# Side-chain recognition between a minibinder and a putative GAF sensor protein

The target was a putative GAF sensor protein from Armatimonadota.

Target sequence: MPGYNWSGVYRLEGDTLVLDEYVGAETDHTRIPVGRGVCGTAVAENKNQVVTDVRELSNYLACSAVTRSEIVVLIRDGERVLGQIDVDGHEVGAFDATDESFLERVAAVLAAHWD

Starting binder sequence: QSALEIFEEQEERLEKRTRAAFKAARNVIDRRKDRLSEEEYEEVMRELAEIYEESAKELREEFRKAQ

Predicted starting complex, target first:
């Protein structure tokens, strides 16, 4: 049954996403440059990313060997990107528009209280 | 498997799949709670709870439509 096997929040500091809080396994990707991986692409394009199968990507940064799908939802103040919510799944196709809608609402709360 | 059991499994799945994201978001706020008044903190937690309730409501509506 698909789930949010890893969930984390990154803060955009300059041209680098810096890991804030997370739930799940430890990761080496605590600092991600804009344009790199799914997370960096979300910032570069200023657009959420819903990836059905990460193995089909050439620009994927592997958080763990078991990750198969990923969803990234931007935290914004207007057009300005503040950070993002990054969620990994262990199964292909774990996320859809329902997950995106939910995560956008969570992102809006974080944006409203972003220091 | 009865319709009730399918419905209960869908509600449980929604709760389990979203809990990690809620926890991560709450931890971001909690890490900085000394910058918030008690009233501001309660408002943030109420906003997060409302998102959870609305998501659960959406799941129940999708299940009802499928009946």
């Amino acid at each position: 049954m698909p789930g949010y096997n890893w969930s984390g929040v990154y803060r955009l500091e300059g041209d680098t996403l810096v890991l804030d809080e997370y739930v799940g396994a430890e990761t080496d990707h605590t600092r991600i440059p804009v344009g790199r991986g799914v997370c960096g692409t979300a910032v570069a394009e200023n657009k959420n990313q819903v990836v059905t199968d990460v193995r089909e990507l050439s620009n994927y940064l592997a958080c763990s060997a078991v990750t198969r799908s990923e969803i990234v939802v931007l935290i914004r103040d207007g057009e300005r990107v503040l950070g993002q919510i990054d969620v990994d799944g262990h199964e292909v196709g774990a996320f859809d528009a329902t997950d995106e809608s939910f995560l956008e609402r969570v992102a809006a709360v974080l944006a409203a209280h972003w220091d | 498997q009865s319709a009730l059991e399918i419905f209960e499994e869908q509600e449980e799945r929604l709760e389990k799949r979203t809990r990690a994201a809620f926890k991560a978001a709450r931890n971001v706020i909690d890490r900085r709670k000394d910058r918030l008044s008690e009233e501001e903190y309660e408002e943030v937690m109420r906003e997060l709870a409302e998102i959870y309730e609305e998501s659960a409501k959406e799941l129940r509506e999708e299940f009802r439509k499928a009946q």

All structures and binding outcomes described here were predicted by computation, and none was measured.

## The edges of the interface

The first variant carried A20→V in the binder's first helix, where the alanine rested against target V23. Predicted binding was essentially unchanged, and the starting design remained the baseline. Valine kept that contact and also reached target S7, which suggested room for a small branched side chain but little reward for supplying one.

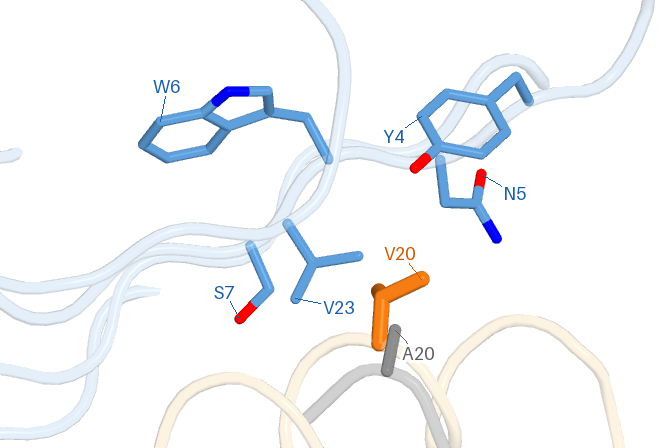
Binder A20→V beside target Y4, S7 and V23, with the old side chain in gray, the new one in orange and target residues in blue. These views use one predicted model apiece and draw its polar contacts as dashes; the text counts only contacts that most of the models share.

In the second helix, E58→Q replaced a glutamate that only grazed target R105. With this mutation applied, predicted binding was enhanced, and the variant became the baseline. Glutamine made no lasting contact with the target, so the contacts did not explain why removing the charge helped.

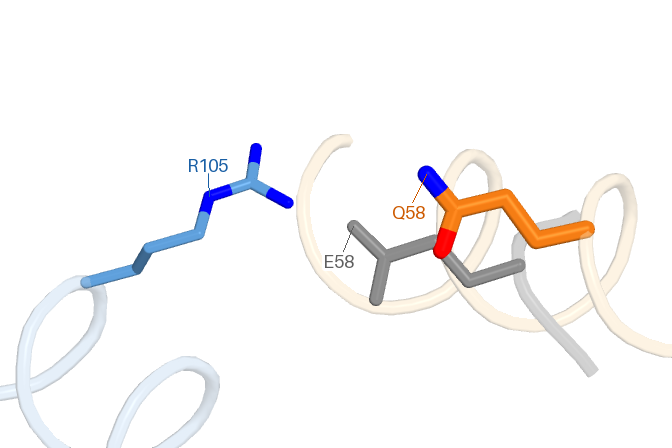
Binder E58→Q near target R105.

R31→H, in the first helix, replaced an arginine that formed salt bridges with D20 and E21 on a target strand. The mutation was expected to make the binder less potent and was set aside. Histidine lay against target E21 and hydrogen-bonded to it, while binder R32 gained a hydrogen bond to the backbone of target W114. Shorter and mostly neutral, histidine probably could not make up for the lost charge pairing.

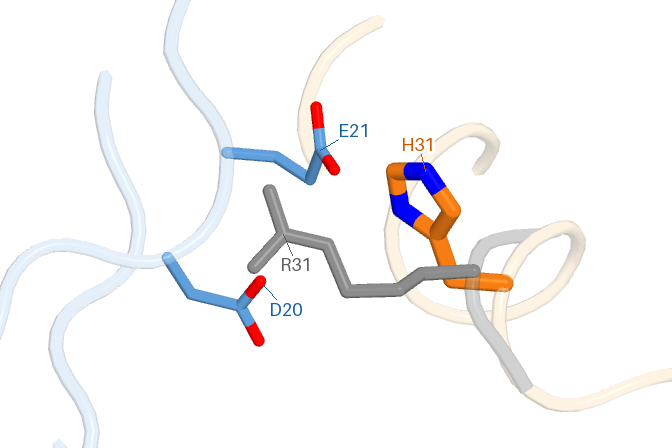
Binder R31→H opposite target D20 and E21.

## The target helix and the charges around it

I29→W enlarged a first-helix residue that sat against target L110. This variant was dropped, being predicted to bind far worse. No reliable bound arrangement emerged, so its contacts were unknown, but the rigid indole may have been too large for the space beside the target helix.

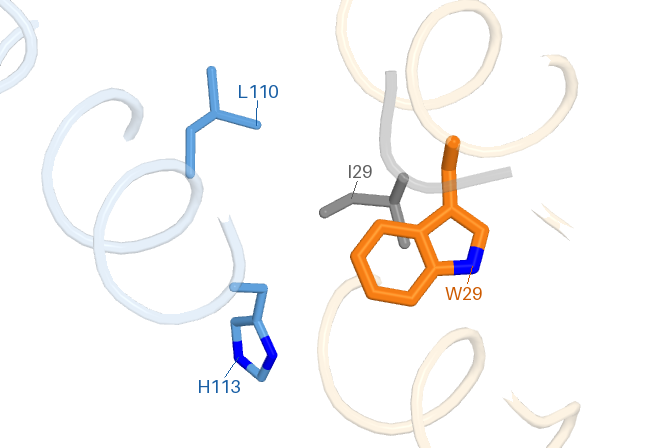
Binder I29→W with target L110 and H113.

I51→W altered a second-helix isoleucine nestled among target F102, R105 and V106. The predicted change in binding was a large decrease, and isoleucine stayed. Again the binder could not be placed with confidence. A plausible reading was that this patch accommodated a compact aliphatic group, whereas tryptophan held the helices apart.

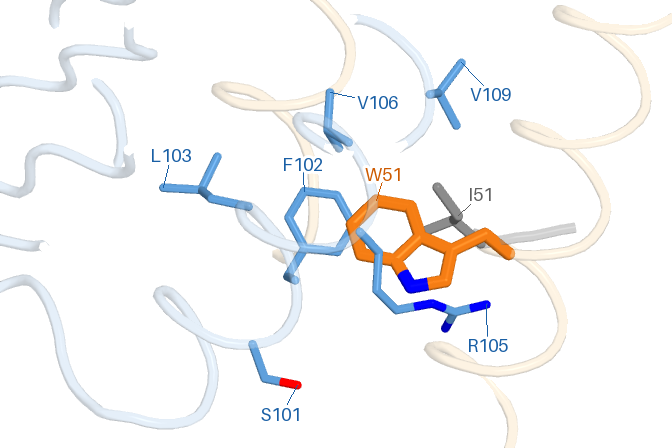
Binder I51→W, laid onto the earlier design's pose, among target F102, R105, V106 and V109.

R31→K returned to the binder arginine paired with target D20 and E21. With lysine in place, modelled binding was maintained, and the baseline kept arginine. Lysine preserved the salt bridges and leaned against E21. Set beside the histidine result, this suggested that a positive charge on a long side chain mattered more than its exact shape.

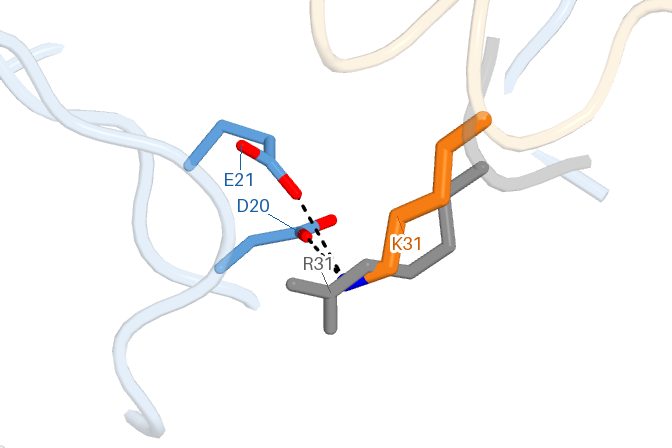
Binder R31→K opposite target D20 and E21.

E54→G removed a second-helix side chain that formed a salt bridge with target R105. The mutation was predicted to leave the binder less potent than the baseline and was not kept. Glycine had no stable target contact, although binder R32 now touched target R11 and binder E47 hydrogen-bonded to target H113. The lost ion pair, glycine's tendency to loosen helices, or both could have been responsible.

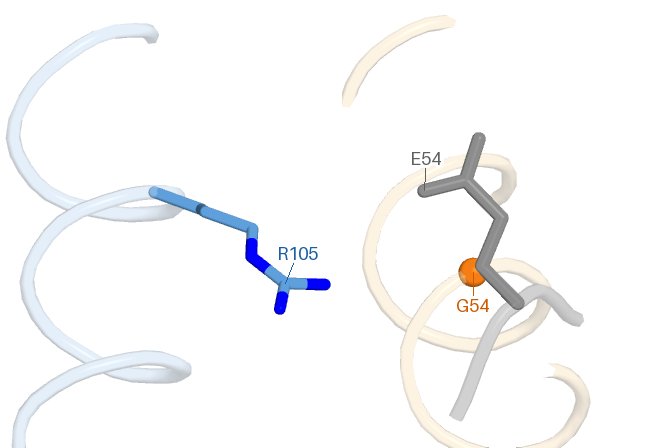
Binder E54→G beside target R105.

## Around target F102 and V23

K16→G + S55→K changed both binder helices. K16, in the first, had only brushed target P2, and S55, in the second, had scarcely reached target F102. This variant was a keeper, predicted to bind far better, and both mutations entered the baseline.

G16 made no persistent contact, and binder K23 drew back from target V23. K55, however, lay along target F102 and hydrogen-bonded to the side chain and backbone of target T98. Lysine offers a hydrocarbon stem for an aromatic ring and a charged tip for oxygen atoms, which made it a plausible contributor, although neither mutation was tested alone.

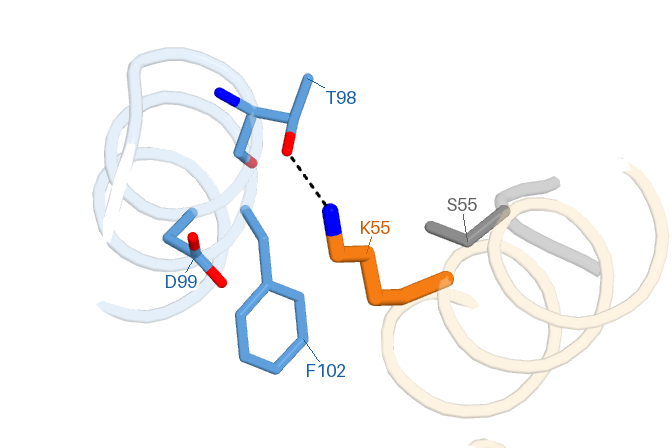
Binder S55→K with target T98, D99 and F102.

N27→T + K55→V replaced a first-helix asparagine touching target E21 and the lysine engaging target T98 and F102. The computed change in binding was a large decrease, so neither was retained. T27 still touched E21 and V55 still met F102, but the hydrogen bonds to T98 vanished. Binder R17 also lost hydrogen bonds to the backbones of target Y4 and A94. Valine's lack of reach and polarity may have mattered, though the mutations could not be separated.

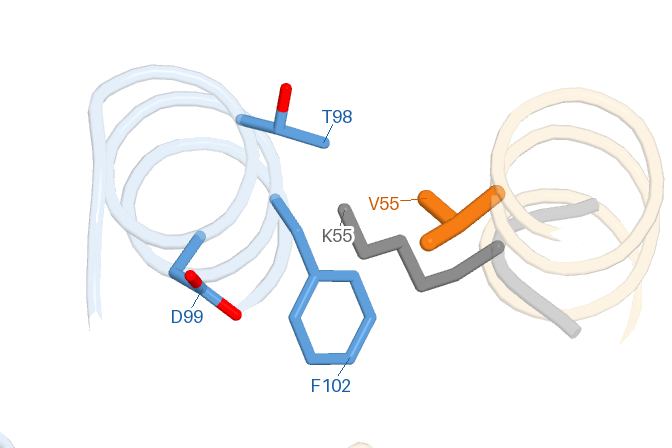
Binder K55→V with target T98, D99 and F102.

A20→L revisited the first-helix alanine facing target V23. With leucine there, predicted binding was greatly reduced, and alanine stayed. Leucine touched target N5 and W6 as well as V23, but neighboring binder A21 lost its backbone hydrogen bond to target S7. Since valine had been tolerated, the longer leucine probably exceeded the available space and disturbed the helix's close approach.

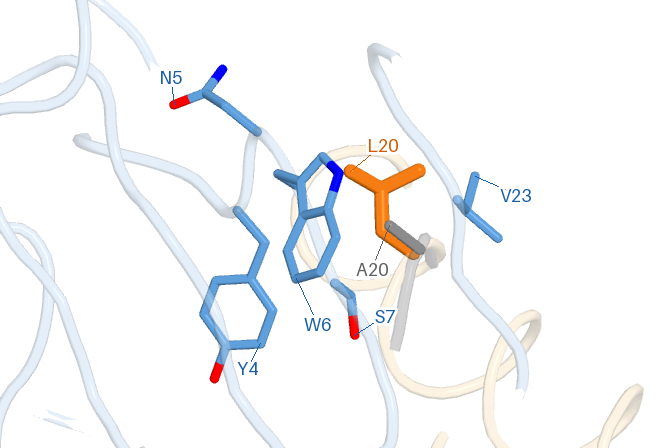
Binder A20→L beside target N5, W6, S7 and V23.

T18→Y changed a first-helix threonine that contacted target Y4 and F102. The mutation was expected to yield a less potent binder and was discarded. Tyrosine kept the F102 contact and hydrogen-bonded to target D99, but neither it nor binder R17 lay snugly against Y4. The larger ring seemed to have gained a polar contact at the expense of the fit against this target loop.

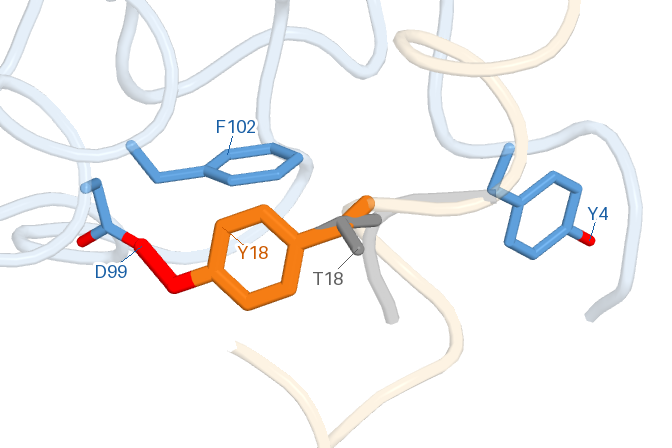
Binder T18→Y among target Y4, D99 and F102.

K55→R exchanged the binder lysine at target T98 and F102 for another positive residue. The variant was dropped because it was predicted to bind worse. Arginine retained contact with both and added a salt bridge to target D99, but lost the hydrogen bond to the T98 backbone, while binder E47 slipped off target V109. Charge alone appeared insufficient here, and the placement of lysine's tip may have counted for more.

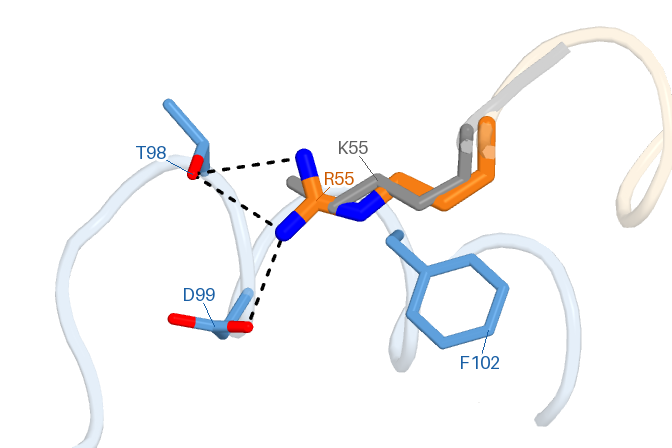
Binder K55→R with target T98, D99 and F102.

K23→L replaced a first-helix lysine that by then only skimmed target V23. The predicted change in binding was an increase, and L23 joined the baseline. Leucine was just as marginal a partner for V23, although binder V28 gained contact with target D20. A subtle shift or stabilization of the helix was possible, but leucine's own contacts did not account for the gain.

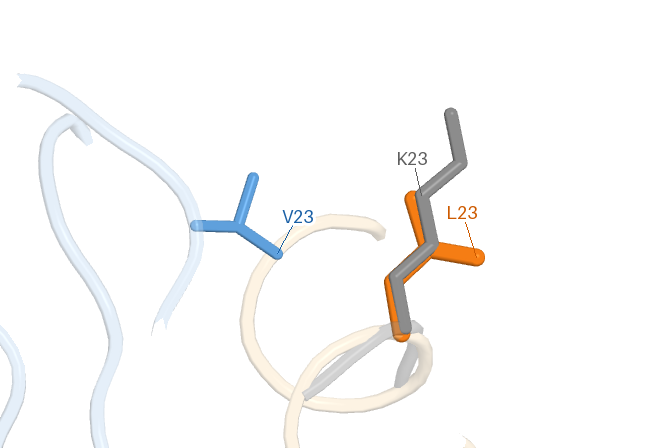
Binder K23→L near target V23.

## The target loops and neighboring surfaces

R17→Y altered a first-helix arginine that hydrogen-bonded to the backbones of target P2 and A94 and formed a salt bridge with target D99. It also rested on target Y4, with a hydrogen bond joining their backbones. With tyrosine substituted, modelled binding was sharply reduced, and arginine was retained. Tyrosine merely grazed target G3 and Y4. Binder K55 took up a salt bridge with D99, but this apparently could not replace a network linking separate target loops.

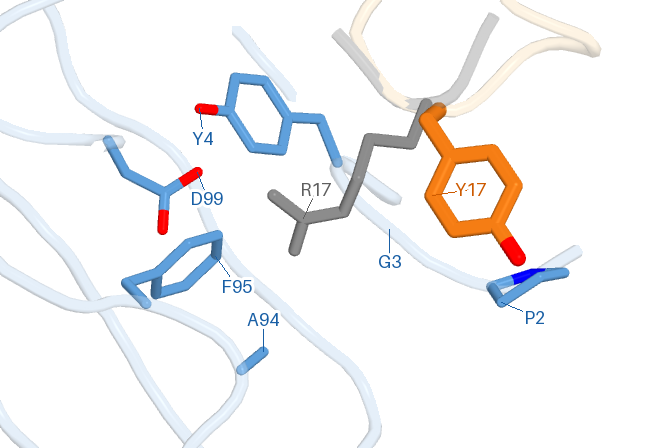
Binder R17→Y among target P2, G3, Y4, A94 and D99.

R35→K changed a first-helix arginine that had paired with target D115 in the starting design but had no regular partner in the baseline. The mutation was predicted to leave the binder about equally potent and was not adopted. Lysine touched D115, but contact with this terminal, possibly mobile residue seemed to add little.

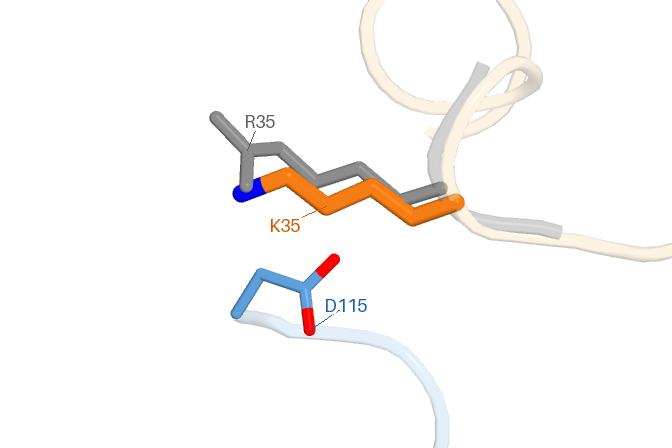
Binder R35→K near target D115.

Q10→V + K55→W replaced a first-helix glutamine lacking any consistent target contact and the lysine bound to target T98 and F102. This variant was rejected, with weaker predicted binding. V10 remained unengaged, while W55 touched target D99, F102 and L103 and hydrogen-bonded to D99. The bonds to T98 disappeared, as did those from binder R17 to the backbones of target P2 and Y4. Broader packing may have come at the cost of these polar contacts, though an effect of V10 could not be excluded.

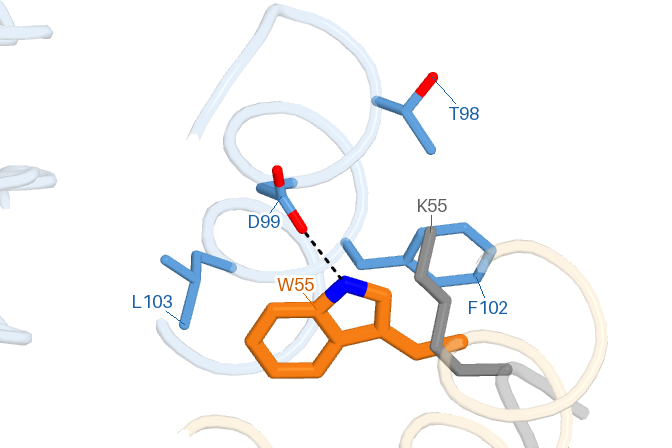
Binder K55→W with target T98, D99, F102 and L103.

R31→K was tried again on the updated baseline, where the arginine still bridged target D20 and E21. The computed change in binding was negligible, and R31 stayed. Lysine again kept the salt bridges and lay against E21, supporting the view that this acidic pair accepted either long cation.

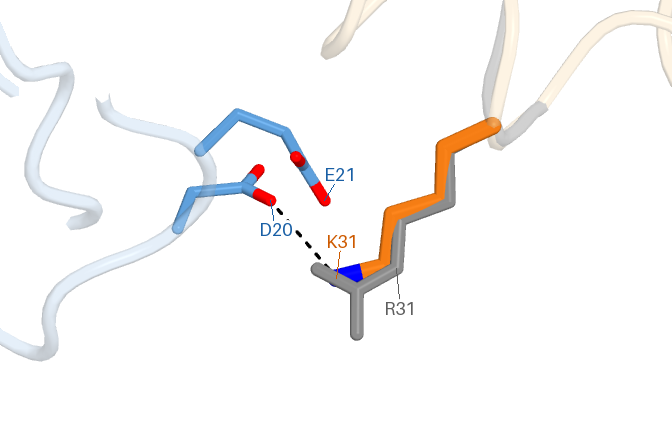
Binder R31→K beside target D20 and E21.

I51→V shortened the second-helix isoleucine, which now contacted target F102 and R105. With valine in place, predicted binding was maintained, and the baseline stood. Valine kept the same partners. The site thus appeared to tolerate the loss of one carbon far more readily than the bulk of tryptophan.

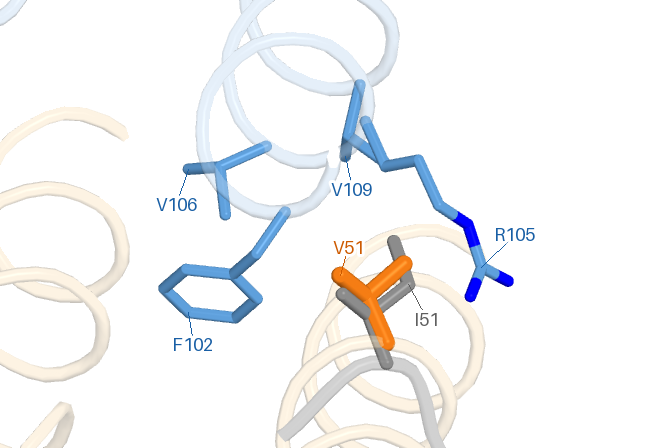
Binder I51→V among target F102, R105, V106 and V109.

R17→V put a small branched residue in place of the binder arginine engaging target P2, Y4, A94 and D99. The mutation was expected to render the binder far less potent and was not kept. Valine touched target G3 and preserved the backbone hydrogen bond with Y4, but lost arginine's other interactions. Binder K55 paired with D99 and released the backbone of target T98, while binder Q58 hydrogen-bonded to T98. With both a large and a small replacement faring poorly, arginine's charge and hydrogen-bonding reach were the likely requirements.

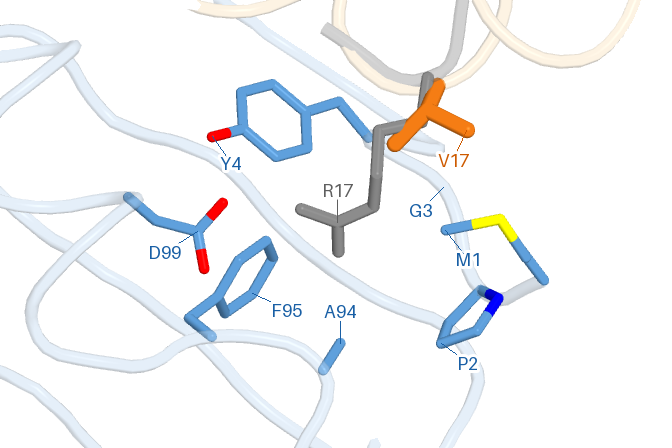
Binder R17→V among target P2, G3, Y4, A94 and D99.

## The interface as a whole

The best design carried K16→G + K23→L + S55→K + E58→Q. It was predicted to bind far better than the starting design, and its interface was modelled with confidence.

Final binder sequence: QSALEIFEEQEERLEGRTRAAFLAARNVIDRRKDRLSEEEYEEVMRELAEIYEEKAKQLREEFRKAQ

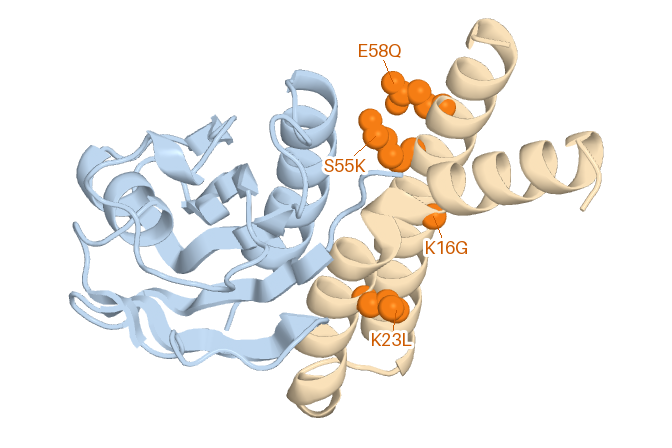
The final complex, with the target in pale blue, the binder in pale orange and side chains that differ from the start as orange spheres.

The predictions favored a binder with two specific polar anchors: arginine at position 17, joining the target's P2, Y4 and A94 to D99, and lysine at 55, lying along target F102 and bonding to T98. Even arginine was a poorer substitute for that lysine. Binder position 31 was less selective, accepting arginine or lysine opposite target D20 and E21, while glutamate at 54 suited target R105.

Between these polar sites, the predictions favored compact side chains on the binder: threonine at 18, alanine or valine at 20, isoleucine at 29 against target L110, and isoleucine or valine at 51 against target F102. Leucine at 23 and glutamine at 58 helped without a clear contact to explain why, and glycine at 16 was never assessed alone.

The changes to avoid, according to the predictions, were aromatic bulk at binder positions 18, 29 and 51, leucine at 20, histidine at 31, glycine at 54 and replacement of either anchor. New contacts tended not to improve predicted binding when they displaced hydrogen bonds involving the backbone of either partner.